Scientist: The target is a DUF2513 domain-containing protein from Chromobacterium: MRRSKTVIKAMLQGIVKADGGNEKEVRTFIAEKTGAGTEEQDFHFALLEEAGFLSSRADGGPMRLAMGVTYTLTWKGHDLLDDLEASPLF

The starting nanobody is: QVQLVESGGGLVQAGGSLRLSCAASERTYSIYAMGWFRQAPGKEREFVAAILWSGRSTDYADSVKGRFTISRDNNKNTISLQMNSLKPEDTAVYYCAAFTRSLEGGNFEPHLHWGQGTQVTVSS

The predicted pose of the binder on its target:
Amino acid sequence: MRRSKTVIKAMLQGIVKADGGNEKEVRTFIAEKTGAGTEEQDFHFALLEEAGFLSSRADGGPMRLAMGVTYTLTWKGHDLLDDLEASPLF
Amino acid sequence: QVQLVESGGGLVQAGGSLRLSCAASERTYSIYAMGWFRQAPGKEREFVAAILWSGRSTDYADSVKGRFTISRDNNKNTISLQMNSLKPEDTAVYYCAAFTRSLEGGNFEPHLHWGQGTQVTVSS
Repeated sequence: MRRSKTVIKAMLQGIVKADGGNEKEVRTFIAEKTGAGTEEQDFHFALLEEAGFLSSRADGGPMRLAMGVTYTLTWKGHDLLDDLEASPLF
Repeated sequence: QVQLVESGGGLVQAGGSLRLSCAASERTYSIYAMGWFRQAPGKEREFVAAILWSGRSTDYADSVKGRFTISRDNNKNTISLQMNSLKPEDTAVYYCAAFTRSLEGGNFEPHLHWGQGTQVTVSS
């Protein structure tokens, strides 16, 4: 599976839009924007977290975890989003 | 289809320690977290601890913070719960849980899978 700038942009936008919201909100946004399924989204989340563009946390309590993990963008993640939005093809 | 097998429960004196383990049967599902819940007689099942499948983040119930440590085995679909400084109020059936996700028709659908439980009894 290869990286998709379309999926990545939607992921970063979804995380910012959710503003600490649950994973359901973020993942639904990505699917609506791009048609990407669970496997494709998981692939991109793993890559972006490993590269330091976002982080995931389980410390929002059991109700938050039952709705998925919480994502936040790092500084690098915000920079990447700014770059992608500066060249909108989406 | 995810089957969870707990082990390591038993009887221990207050102040003692136990280590619980849980193995998931397969890696064919998108597991994003695993964790432990517990249920004492006459009480509702309560959250104890969880770990993200990436191994980067953990969460604990306030009642167990500093005493319990959840960890993941890098080579297996296995998590462990190290329980130190045990108290009689920790007496419960401990259930392993796996959190999976899928998207169906564009909707995120989380699924929670349970093991059969292992008894932990802490005597004073």

How does it sit?

Colleague: Its CDR1 reaches the target's D42 and L65, CDR2 lies along target residues 56–61, and CDR3 meets the helices bearing E23 and T38. Every structure and binding change here is computed, not observed.

Scientist: Round one is R27N/W53R/R101W. Binder R27 (CDR1) and W53 (CDR2) make no lasting contact, while R101 (CDR3) salt-bridges the target's E23 and D42 near its R27. Would this variant be preferred?

Colleague: Yes, predicted binding is far better, making it the current lead. N27 remains uninvolved, R53 meets target A46 and hydrogen-bonds to Y71, and W101 hydrogen-bonds to target E23 while covering K24, R27, M67 and G68. Broader packing and less charge repulsion may help, but this round cannot apportion credit.

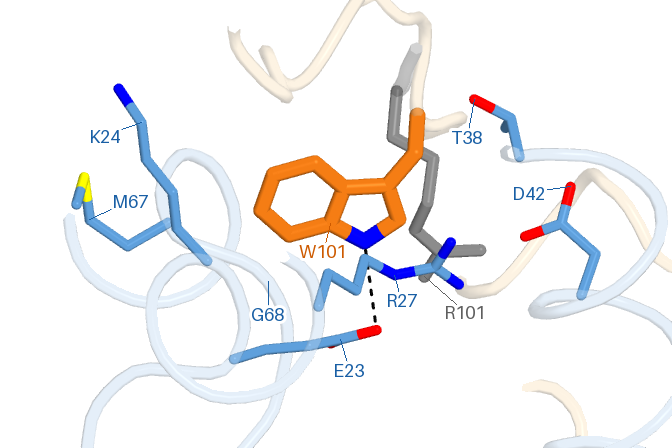
R101W, old side chain gray and new orange, with target E23, K24, R27 and M67 in blue. The close-ups each come from a single predicted structure, whose polar contacts are dashed; a bond that most other predictions lack is treated as absent in the text.

Scientist: How does W101R look, giving up that tryptophan's contacts?

Colleague: Poor; predicted binding deteriorates sharply. Arginine regains its salt bridges but sits near the target's positive R27 and loses M67 and G68. The patch apparently favors a broad, uncharged ring.

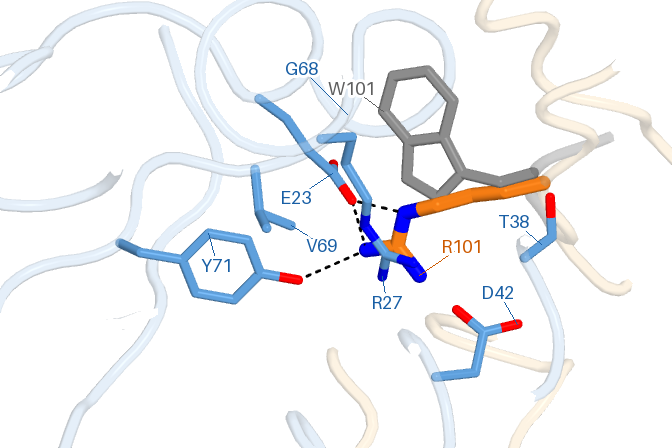
W101R beside target E23, R27 and D42.

Scientist: Classify Y32N/L52F/F108P. Y32 hydrogen-bonds to the target's L65 backbone, L52 rests on its 56–58 strand and V69, and F108 lies against its R27, T28, A31 and T38.

Colleague: Predicted binding is greatly decreased, and the model cannot place the binder reliably. Removing two aromatic rings and enlarging L52 could each contribute.

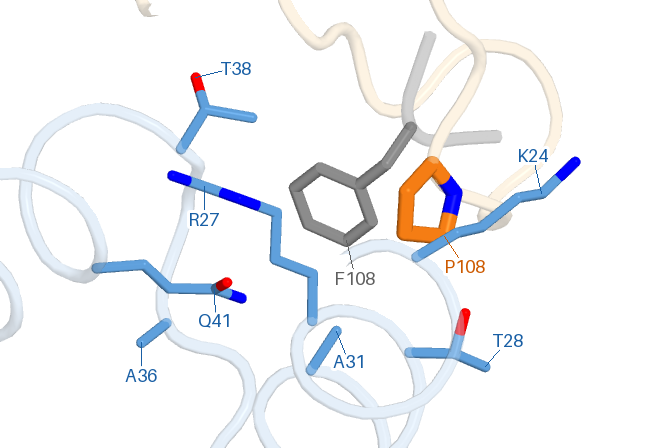
F108P near target R27, T28, A31 and T38.

Scientist: W101 spans target E23 to G68. Does W101Y make the binder less sticky?

Colleague: Yes, much less in the prediction, with no dependable binding arrangement. Tyrosine's smaller ring probably covers the patch less fully.

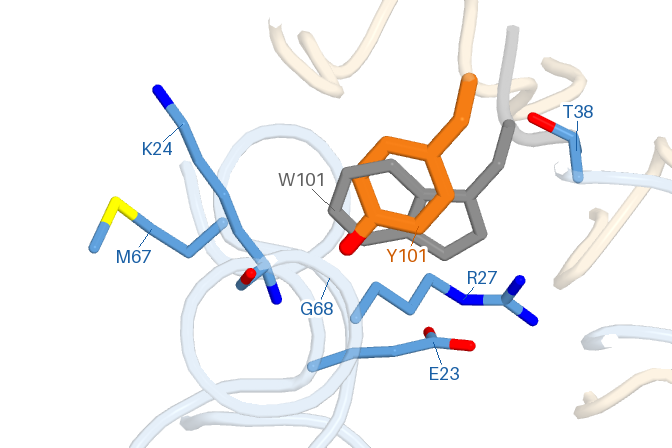
W101Y near target E23, R27 and M67.

Scientist: A33, in CDR1, touches target L65. Does A33T bind less well?

Colleague: Yes, it is modelled as far weaker. T33 loses that contact, and binder Y32 and S57 lose hydrogen bonds to the target's backbone. A branched side chain may be too bulky here.

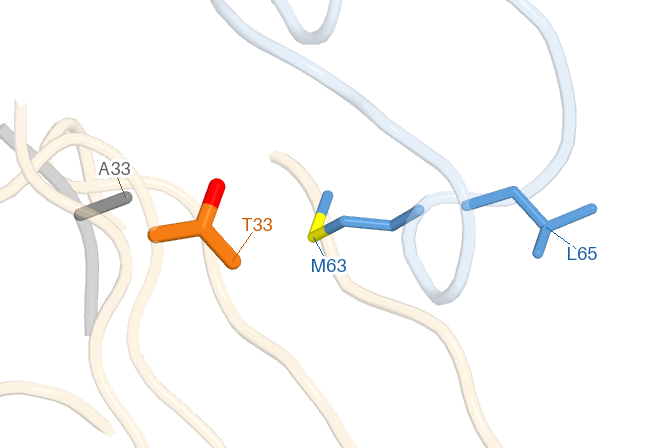
A33T beside target M63 and L65.

Scientist: S57, in CDR2, hydrogen-bonds to the target's A58 backbone. Should I prioritize S57A?

Colleague: No, predicted binding falls. Alanine touches target R57 but lacks the hydroxyl, which may matter in this lead. Binder R53 also ends up near the target's like-charged R27.

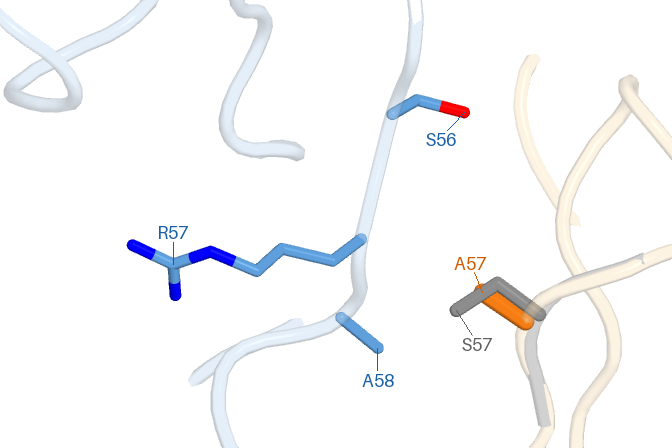
S57A beside target S56, R57 and A58.

Scientist: S30, in CDR1, only grazes target D42. Would S30K be preferred?

Colleague: Yes, it is predicted to bind better and becomes the current lead. K30 salt-bridges target E39, and binder Y29 leaves A46 to hydrogen-bond with E39 too. A long, positive side chain seems to suit this acidic helix.

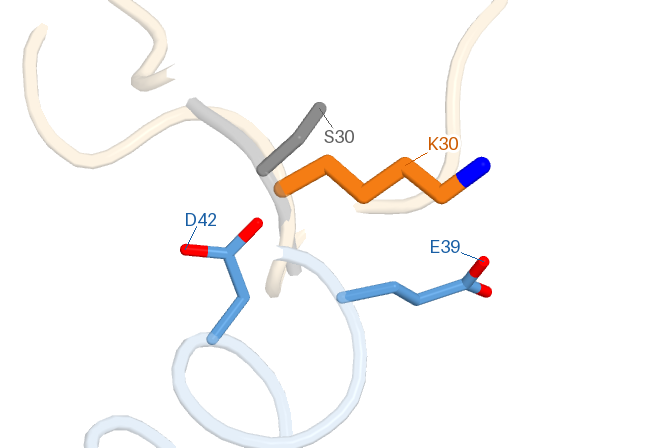
S30K with target E39 and D42.

Scientist: Binder D59, in CDR2, just brushes target A58 and G61. How does D59E look?

Colleague: Unremarkable, with predicted binding about unchanged, so the lead stays. Glutamate reaches both and hydrogen-bonds to the G61 backbone, but the cost of shielding its charge from water may cancel the gain.

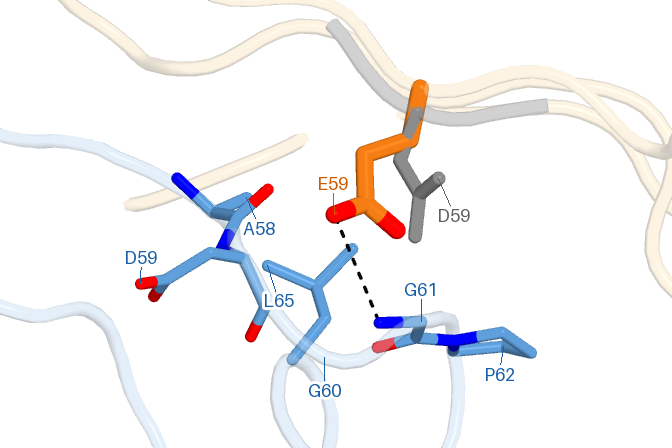
D59E near target A58, G61 and P62.

Scientist: Classify A50Q/F99M/W101Y. A50 skims target L65, F99 contacts its A66, and W101 occupies the patch around E23.

Colleague: Decreased, by prediction. Q50 hydrogen-bonds to the target's L65 and A66 backbone, and M99 meets L65. Y101 keeps the E23 bond but loses K24 and G68. That fits tyrosine's earlier showing, though the three effects cannot be separated.

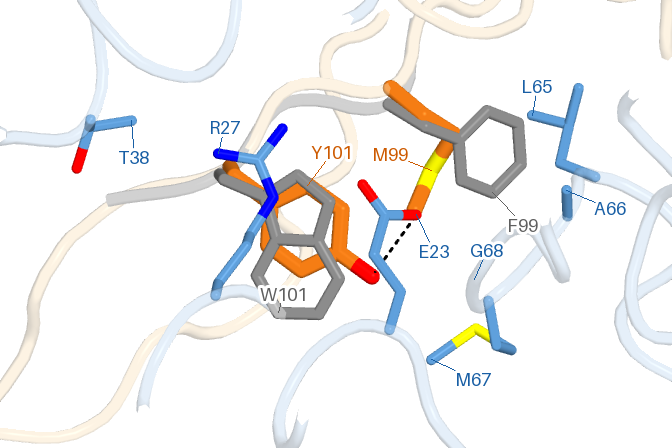
W101Y and F99M near target E23, R27, L65 and A66.

Scientist: Back to binder D59 and its faint contact with target A58 and G61. Is D59M less sticky?

Colleague: No, it is predicted to be stickier and becomes the current lead. Methionine lies against target A58, G61 and P62, although binder S57 loses its hydrogen bond. Since glutamate gained nothing, nonpolar character probably matters more than length alone.

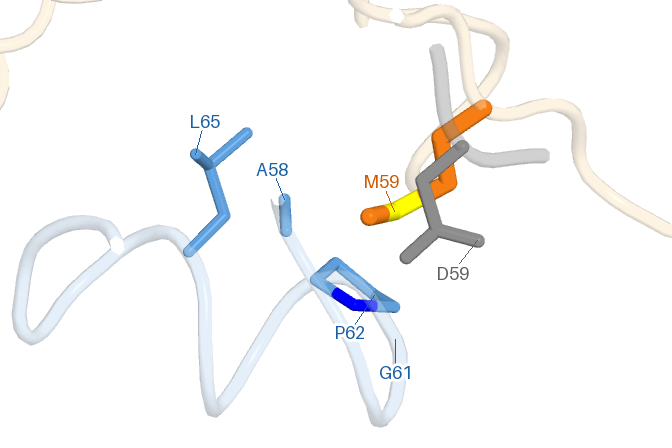
D59M against target A58, G61 and P62.

Scientist: S102, in CDR3, hardly reaches target T38. Does S102K bind less well?

Colleague: No, about as well in the model, and it is not kept. Lysine also only brushes T38, apparently finding no charged partner.

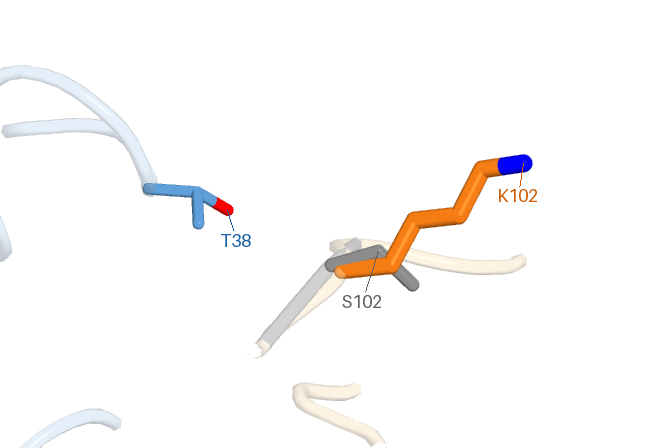
S102K near target T38.

Scientist: Should I prioritize L52I/R53L/F99L? L52 rests on the target's strand, R53 hydrogen-bonds to its Y71, and F99 covers its L65 and A66.

Colleague: No, predicted binding falls steeply, and the binder's placement becomes uncertain. Altered branching, a lost hydrogen bond or a missing ring could be responsible.

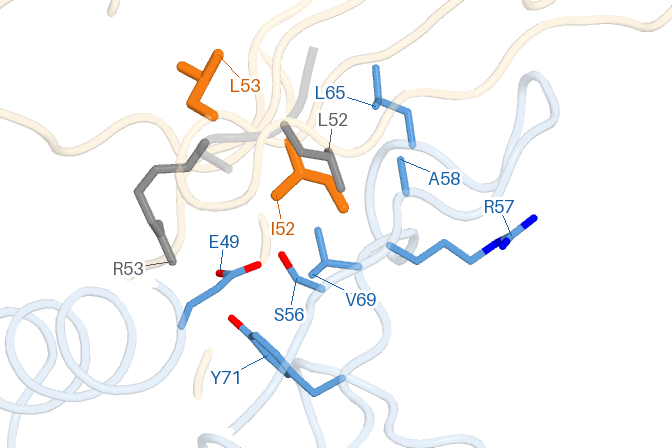
L52I and R53L near target S56, R57, V69 and Y71.

Scientist: Would K30S/Y32F/L52S be preferred? K30 pairs with target E39, Y32 hydrogen-bonds to its L65 and G68 backbone, and L52 contacts its strand and V69.

Colleague: No, the current lead is predicted to bind far better, and no trustworthy complex emerges. The variant strips a charge, a hydroxyl and nonpolar bulk together, so the cause is unresolved.

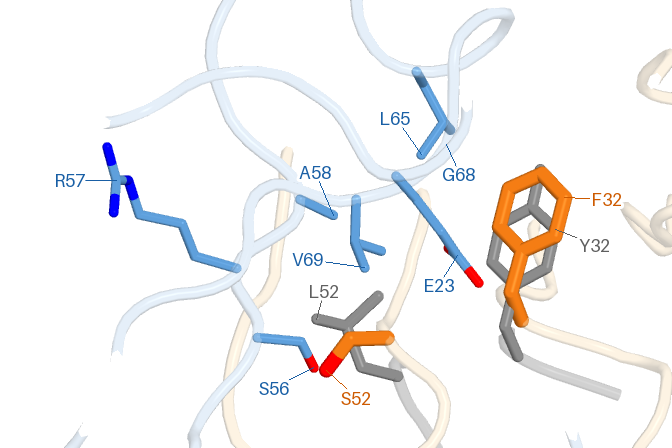
Y32F and L52S near target A58, L65, G68 and V69.

Scientist: Y29, in CDR1, hydrogen-bonds to target E39 and lies against D42 and F43. How does Y29F look?

Colleague: Poor; computed binding drops greatly. Phenylalanine retains only D42, suggesting the hydroxyl anchors the ring on this helix.

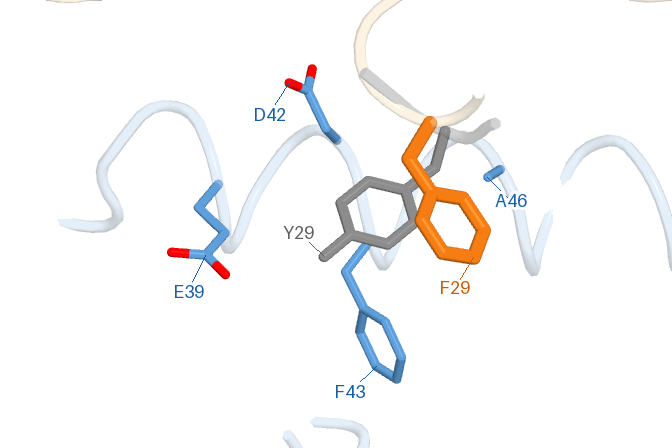
Y29F beside target E39, D42 and F43.

Scientist: Classify S57G. That serine now only skims the target's 56–58 strand.

Colleague: Essentially unchanged in the prediction, so serine stays. Glycine makes no lasting contact. Unlike in the alanine round, the hydrogen bond is already gone, perhaps leaving little to lose.

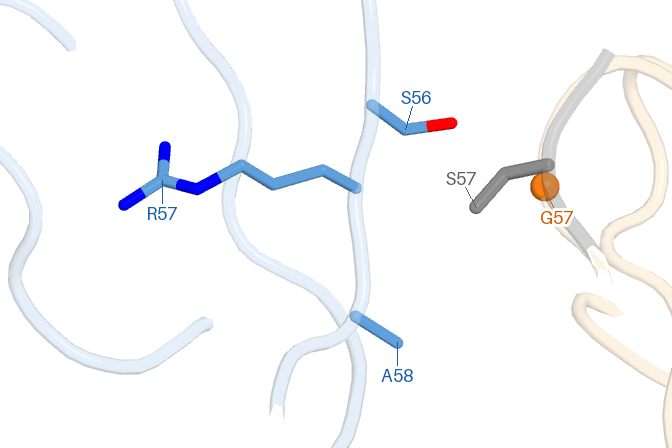
S57G near target S56, R57 and A58.

Scientist: F108, in CDR3, contacts target R27, T28, A31, T38 and Q41. Is F108S less sticky?

Colleague: No, it is modelled as about equally sticky, and is not adopted. Serine hydrogen-bonds to target T38, while binder L103 loses its bond there and S54 leaves target E49. The contacts don't explain why losing the ring costs so little.

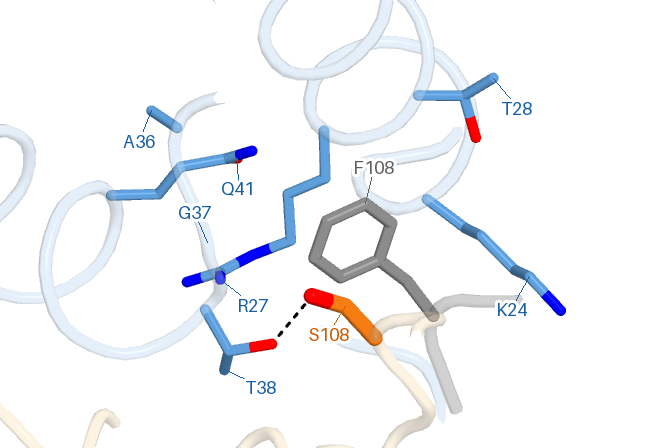
F108S near target R27, T28, T38 and Q41.

Scientist: Which design comes out best?

Colleague: R27N/S30K/W53R/D59M/R101W, with a confidently modelled interface and far better predicted binding than the start: QVQLVESGGGLVQAGGSLRLSCAASENTYKIYAMGWFRQAPGKEREFVAAILRSGRSTMYADSVKGRFTISRDNNKNTISLQMNSLKPEDTAVYYCAAFTWSLEGGNFEPHLHWGQGTQVTVSS

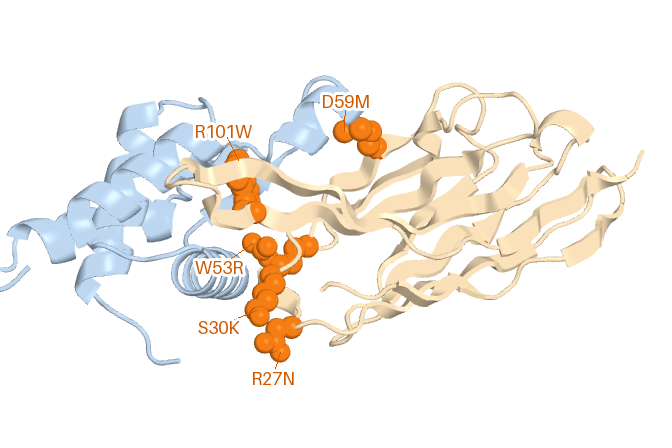
The final complex, target pale blue and binder pale orange, with mutated side chains as orange spheres.

Scientist: What does this target want from a binder?

Colleague: The predictions favor tryptophan at binder position 101 over the target's E23/R27/M67 patch, tyrosine at 29 and lysine at 30 against its E39, little bulk at 33 beside its L65, and nonpolar methionine at 59 by its P62. Binder Y32, L52, R53 and F99 look worth keeping, though they change only in combinations. Positions 102 and 108 tolerate lysine and serine respectively, while the value of serine at 57 seems to depend on context. The predictions argue against arginine or tyrosine at 101, threonine at 33, and removing Y29's hydroxyl.